Mutations in a minibinder against ribosomal RNA small subunit methyltransferase G

The target is ribosomal RNA small subunit methyltransferase G from an Acholeplasmataceae bacterium, a member of an enzyme family that methylates 16S rRNA.

Target sequence: MNFKELVLKYTGYEINDYQINQFEIYYEFLIEYNQKVNLTRITEKEDVYIKHFLDSILPIKQVDFTKLNKIIDMGSGAGFPGIPLKILYPHLEVLLVDARKKKLIFLDQLIEKLNLSKTKTLHERLEKIQTKDYFDLATARALSSLEDIIKYAYPLIKKNGYILSYKSVKYEEELNEVSNKYKDKTKVVSIENTYLPEDSGTRNNILIKKI

Starting binder, 70 residues: MKKLSEDERMVEEFMAELEREYRELKRQGVPDSEILFYLGNKLNDKVSEDPRFAPVYNEIFKRIEELVKQ

The site includes a stretch of target loop and helix from Tyr13 to Asn21, together with Thr66 and the loop residues Pro90, His91, Asn115, Ser117 and Lys118. The binder meets it with its second and third helices and the loop between them.

All structures and effects described here are computed, and none comes from a binding measurement. Each candidate is made from the best design so far, called the reference, and compared with it. Mutated residues always belong to the binder, and their contact partners to the target.

Candidate 1. Asn44 to Ala shortens a side chain in helix 2 that rests against target Pro90. Predicted binding suffers greatly, and the starting design remains the reference. Alanine still touches Pro90, so the contacts do not explain the loss, although the size or polarity of the amide may matter.

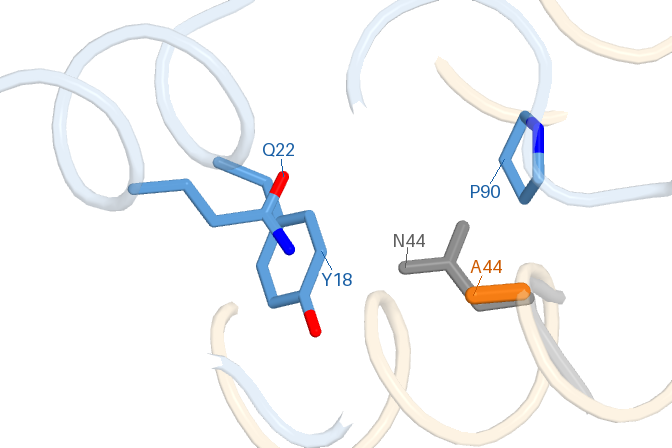
Asn44 to Ala beside target Tyr18, Gln22 and Pro90, with the old side chain gray, the new one orange and target residues blue. Throughout, dashed lines are the polar contacts of just the one model drawn; the discussion ignores those that don't recur across predictions.

Candidate 2. Phe37 to Met, Asn41 to Gln and Val47 to Tyr all fall in helix 2. Phe37 lies against Tyr18 and Asn21, Asn41 hydrogen-bonds to Tyr18 and Asn115, and Val47 touches Pro90 and His91. With these mutations in place, modelled binding is much weaker than for the reference, and they are dropped. No reliable binding geometry emerges. Tyrosine may be too bulky at 47, but its effect cannot be separated from the others.

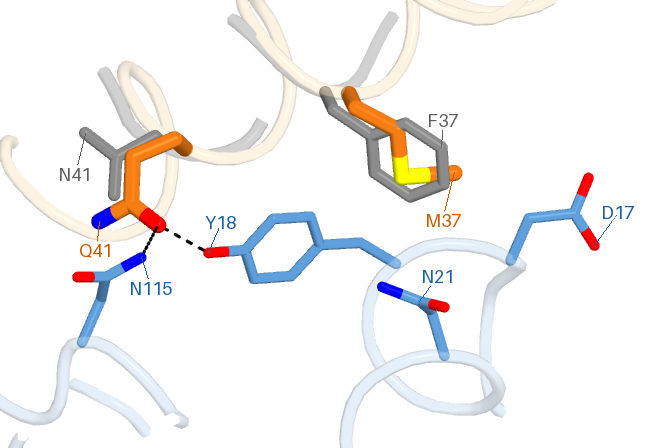
Asn41 to Gln and Phe37 to Met, with target Asp17, Tyr18, Asn21 and Asn115.

Candidate 3. Leu36 to Phe and Ser48 to Tyr, in helix 2, accompany Ala54 to Glu in the loop. Leu36 grazes Asp17, and Ala54 sits against Thr66 and His91. Ser48 hydrogen-bonds to Ser117 and the Pro90 backbone, and through its own backbone to Lys118. We would expect this variant to bind far more weakly than the reference, which stays. Its placement is uncertain. All the new side chains are larger, so crowding is plausible.

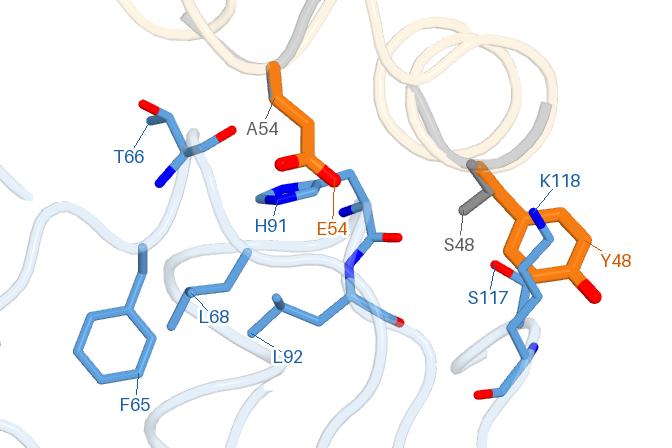
Ser48 to Tyr and Ala54 to Glu, overlaid on the reference pose near target Thr66, His91, Ser117 and Lys118.

Candidate 4. Val47 to Ala and Ser48 to Ala trim the side chains facing target Pro90, while Asn58 to Gln lengthens a helix 3 residue that hydrogen-bonds to Tyr13. Should these be adopted, the target is predicted to be held about as tightly, so the reference is unchanged. Ala47 touches only His91, and Ala48 retains only the backbone bond to Lys118. Gln58 lies against Tyr13 and bonds to the Glu14 backbone. Gains and losses may cancel.

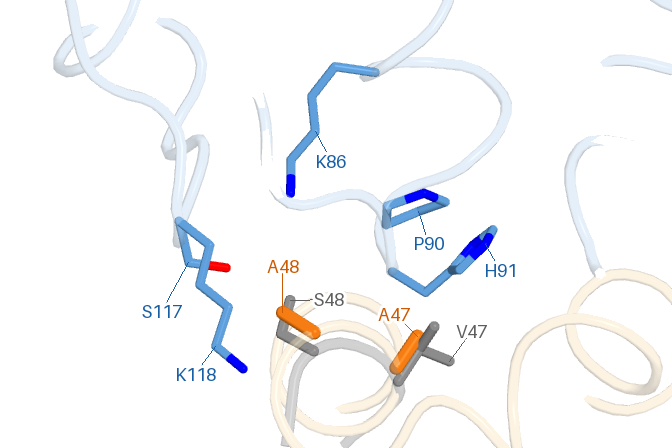
Ser48 to Ala and Val47 to Ala, with target Pro90, His91, Ser117 and Lys118.

Candidate 5. Asn44 to Pro replaces the helix 2 amide that rests on target Pro90. Predicted binding falls sharply, and the mutation is discarded. The binder has no well-defined position on the target. Proline lacks a backbone NH and probably distorts the helix, although the alanine result suggests that losing asparagine is costly in itself.

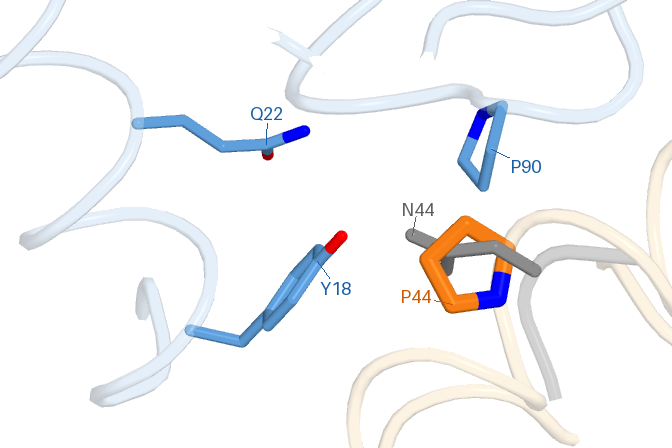
Asn44 to Pro, with target Tyr18, Gln22 and Pro90.

Candidate 6. Pro55 to Asn, in the loop, joins Phe61 to Asn and Glu65 to Ile in helix 3. Pro55 brushes Thr66, Phe61 covers Asn16 and Tyr18, and Glu65 lies near the similarly charged Asp17. With this set in place, computed binding is much weaker, and the reference stands. The contacts cannot be assigned reliably. Removing the like charge does not rescue the combination, in which a looser loop or altered helix 3 packing could be responsible.

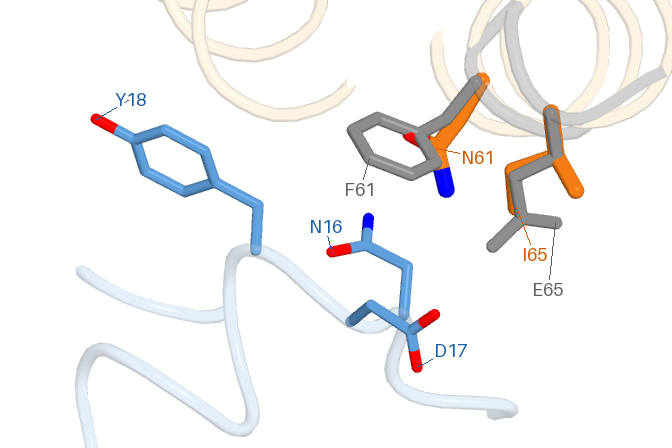
Phe61 to Asn and Glu65 to Ile, overlaid on the reference pose beside target Asn16, Asp17 and Tyr18.

Candidate 7. Asn58 to Gln, now alone, extends the side chain that hydrogen-bonds to target Tyr13. We would expect stronger binding for this variant, and it becomes the reference. Gln58 again lies against Tyr13 and bonds to the Glu14 backbone. The extra methylene probably lets the amide reach the main chain while the rest of the side chain contacts the ring. By inference, the paired alanines in candidate 4 offset this gain.

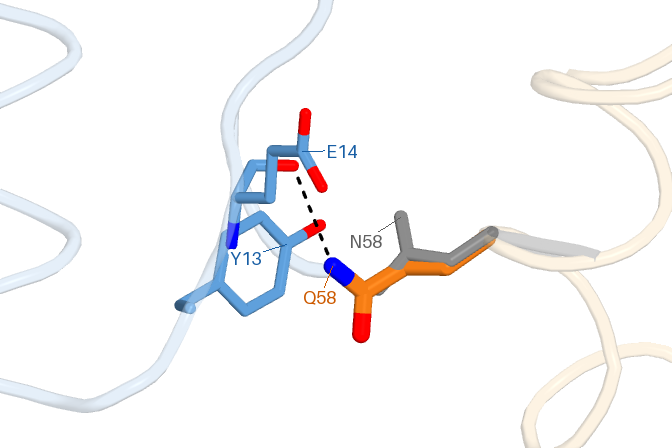
Asn58 to Gln, with target Tyr13 and Glu14.

Candidate 8. Asn41 to His, Asp45 to Asn and Phe61 to Ala are combined. Asn41 bonds to Tyr18 and Asn115, Asp45 in helix 2 has no persistent partner, and Phe61 covers Asn16 and Tyr18. Were these adopted, the modelled hold on the target would be far weaker, so they are not kept. His41 keeps the bond to Tyr18 but merely touches Asn115, Asn45 makes no lasting contact, and Ala61 reaches only Asn16. Binder Lys62 loses its salt bridge to Glu14. New contacts from binder Asn44, Tyr57 and Glu65 apparently do not compensate, and no single cause is isolated.

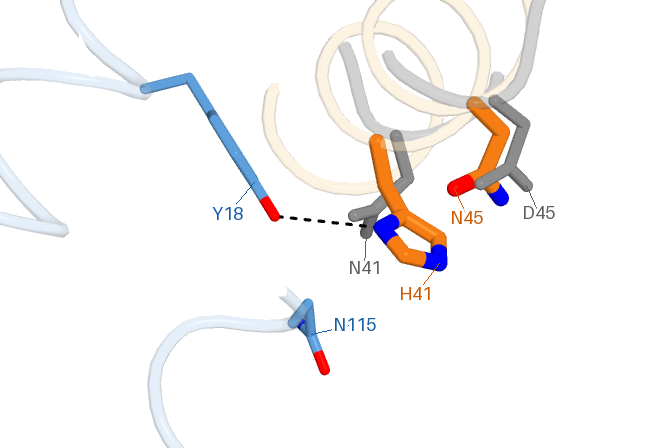
Asn41 to His and Asp45 to Asn, with target Tyr18 and Asn115.

Candidate 9. Tyr22 to Trp enlarges a helix 1 residue with no lasting target contact. Predicted binding is essentially unaffected, and the reference is retained. Tryptophan also stays clear of the target, which probably explains the neutral result.

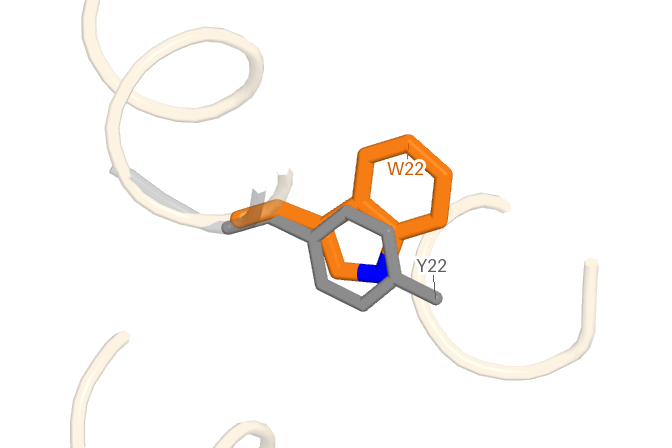
Tyr22 to Trp, with no target residue close enough to draw.

Candidate 10. Met10 to Arg, away from the interface in helix 1, accompanies Phe37 to Met and Asn41 to Leu. Phe37 touches Tyr18 and Asn21, and Asn41 bonds to Tyr18 and Asn115. With these in place, modelled binding is stronger, and all are carried into the new reference.

Arg10 makes no stable target contact, Met37 lies against Asp17 and Tyr18, and Leu41 against Tyr18 and Asn115. Binder Asn44 now reaches Tyr18, Pro51 reaches His91, and Tyr57 reaches Gln19. Nonpolar packing around the Tyr18 ring may more than replace the lost hydrogen bonds, although the gain belongs to the set. Met37 also appears in candidate 2, so that loss probably involves Gln41 or Tyr47.

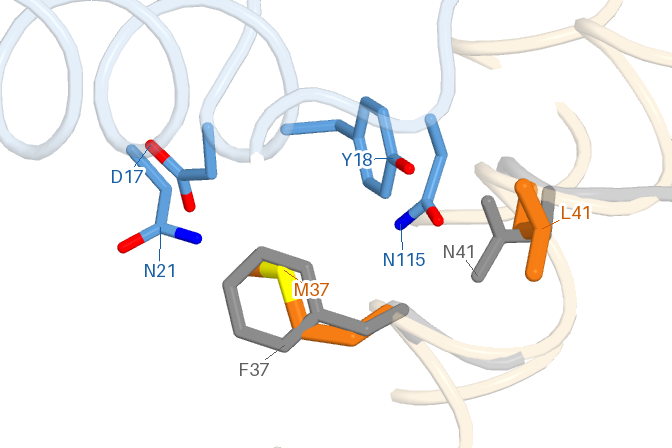
Phe37 to Met and Asn41 to Leu, with target Asp17, Tyr18, Asn21 and Asn115.

Candidate 11. Ser48 to Ala removes the hydroxyl near Ser117 and Pro90, Ala54 to Val adds bulk against Thr66 and His91, and Phe61 to Ala removes the ring covering Asn16 and Tyr18. We would expect tighter binding than for the reference, which this variant replaces.

Ala48 keeps the backbone bond to Lys118, Val54 contacts Thr66 and His91, and Ala61 touches Asn16. Binder Glu65 settles against Asn16 and Asp17 and bonds to the Asp17 backbone, while Met37 leaves Asp17 and Pro51 leaves His91. Valine may fill its space better, and the small residue at 61 may let helix 3 approach more closely. Neither effect is isolated, and Ala61 also occurs in the much weaker candidate 8.

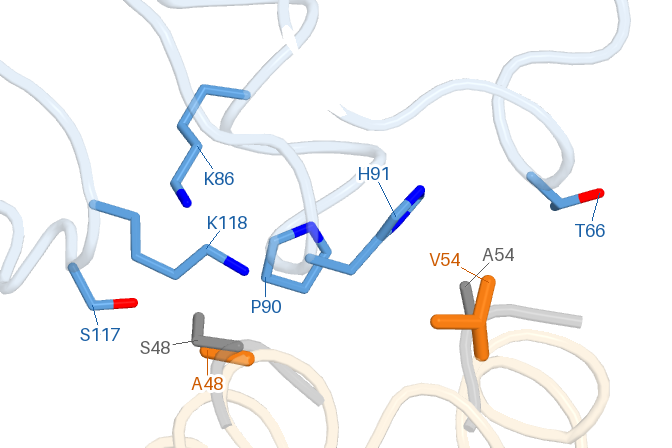
Ser48 to Ala and Ala54 to Val, with target Thr66, Pro90, His91, Ser117 and Lys118.

Candidate 12. Met37 to Tyr, Leu41 to Ser and Val47 to Trp alter helix 2. Met37 now touches Tyr18 and Asn21, Leu41 touches Tyr18 and Asn115, and Val47 only skims Pro90 and His91. Should these be adopted, the target is predicted to be held much more weakly, so the reference stays. No dependable arrangement of the complex is found. Serine probably gives up packing on Tyr18, and a large ring at 47 may fit poorly, as in candidate 2.

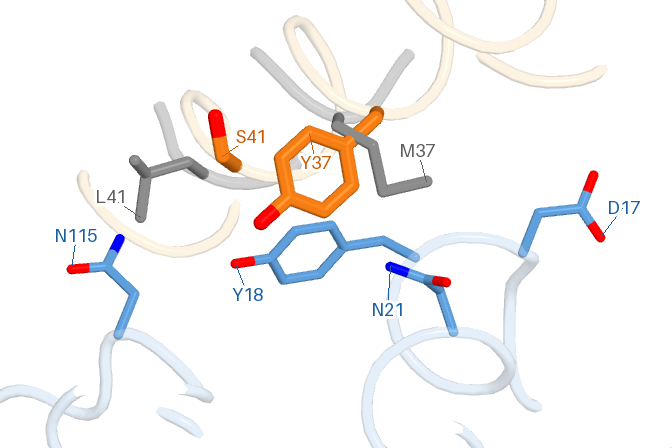
Met37 to Tyr and Leu41 to Ser, with target Asp17, Tyr18, Asn21 and Asn115.

Candidate 13. Leu36 to Phe, Ala48 to Arg and Ala61 to Lys enlarge residues that contact Asp17, Lys118 and Asn16, respectively. Predicted binding suffers heavily, and none is retained. The binder's position is unresolved. Arginine would bring positive charge near target Lys118, and any of the larger side chains might crowd the interface.

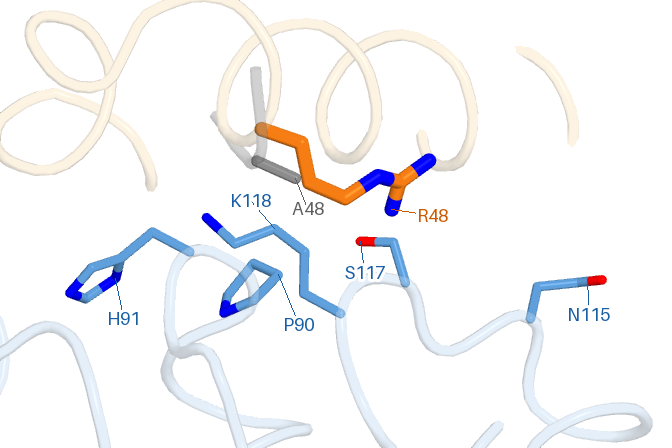
Ala48 to Arg, overlaid on the reference pose near target Pro90, His91, Ser117 and Lys118.

Candidate 14. Leu36 to Phe is combined with Tyr57 to Asn and Glu65 to Val in helix 3. Leu36 touches Asp17, Tyr57 bonds to Asn16 and Gln19 while resting on Pro90, and Glu65 contacts Asn16 and bonds to the Asp17 backbone. With these in place, computed binding is far weaker, and the reference holds.

Phe36 touches Asp17 and Tyr18, Asn57 only grazes Leu88 and Pro90, and Val65 simply rests on Asp17. The lost hydrogen bonds are a likely cause, since asparagine lacks the reach of tyrosine and valine has no polar group. Phe36 may also contribute.

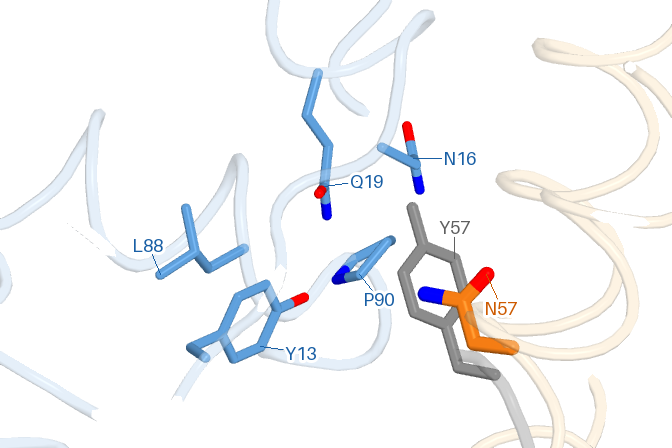
Tyr57 to Asn, with target Tyr13, Asn16, Gln19, Leu88 and Pro90.

Candidate 15. Pro51 to Lys changes a loop residue that has no steady partner in the current reference. We would expect binding on par with the reference, and proline is kept. Lysine makes only glancing contact with target Asn69, probably too little to matter.

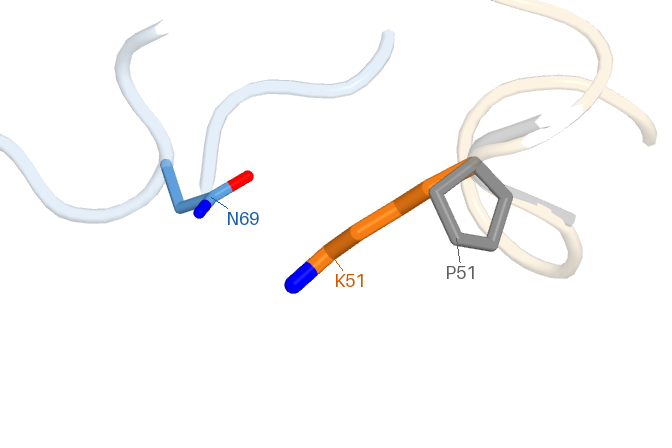
Pro51 to Lys, with target Asn69.

Candidate 16. Glu24 to Lys, off the interface in helix 1, accompanies Asn44 to Ala and Val47 to Ala. Asn44 lies against Tyr18 and Pro90, and Val47 skims Pro90 and His91. Were these adopted, the modelled hold would be much weaker, so they are set aside.

Lys24 finds no lasting partner, Ala44 loses Tyr18, and Ala47 only brushes His91. Binder Tyr57 loses its bond to Gln19, and Glu65 its packing on Asp17. Met37 regains Asp17 and Glu65 forms a salt bridge with target Lys4, apparently without making up the difference. Given candidate 1, Ala44 is the likeliest cause.

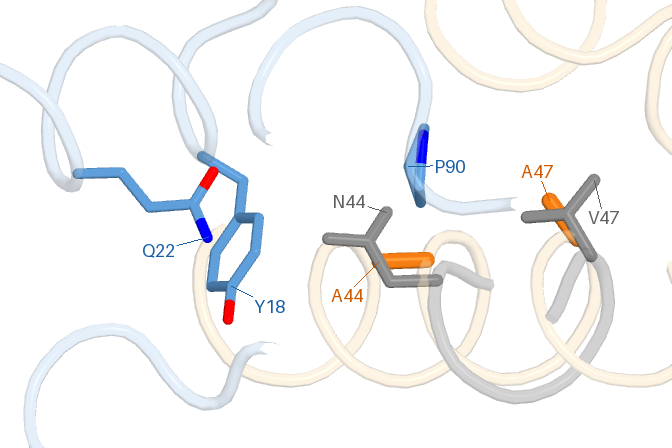
Asn44 to Ala and Val47 to Ala, with target Tyr18, Gln22 and Pro90.

The best design is candidate 11, which has a confidently modelled interface and is predicted to bind far better than the start. It carries Met10 to Arg, Phe37 to Met, Asn41 to Leu, Ser48 to Ala, Ala54 to Val, Asn58 to Gln and Phe61 to Ala.

Final sequence: MKKLSEDERRVEEFMAELEREYRELKRQGVPDSEILMYLGLKLNDKVAEDPRFVPVYQEIAKRIEELVKQ

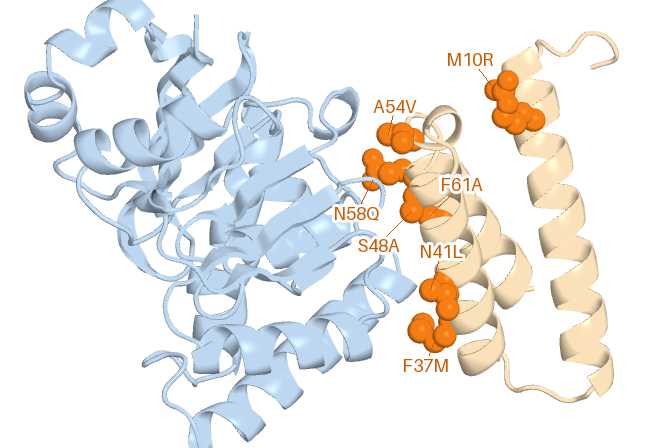
The final complex, with the target pale blue, the binder pale orange and side chains that differ from the start as orange spheres.

The predictions favor a binder that surrounds target Tyr18 with nonpolar Met37 and Leu41 and keeps Asn44 against both Tyr18 and Pro90. Along helix 3, they favor long side chains with polar tips: Tyr57 for Asn16 and Gln19, Gln58 for Tyr13 and the Glu14 backbone, and Glu65 for the Asp17 backbone despite the nearby like charge. Compact residues suit the remaining contacts, with Ala48 at Lys118, Val54 at Thr66 and His91, and Ala61 at Asn16. Of the retained mutations, only Gln58 is shown to help on its own.

The predictions most clearly disfavor alanine or proline at binder position 44. With less certainty, because these changes occur only in combinations, they also disfavor phenylalanine at 36, large rings at 47, bulky residues at 48, and loss of the hydrogen-bonding groups at 57 and 65.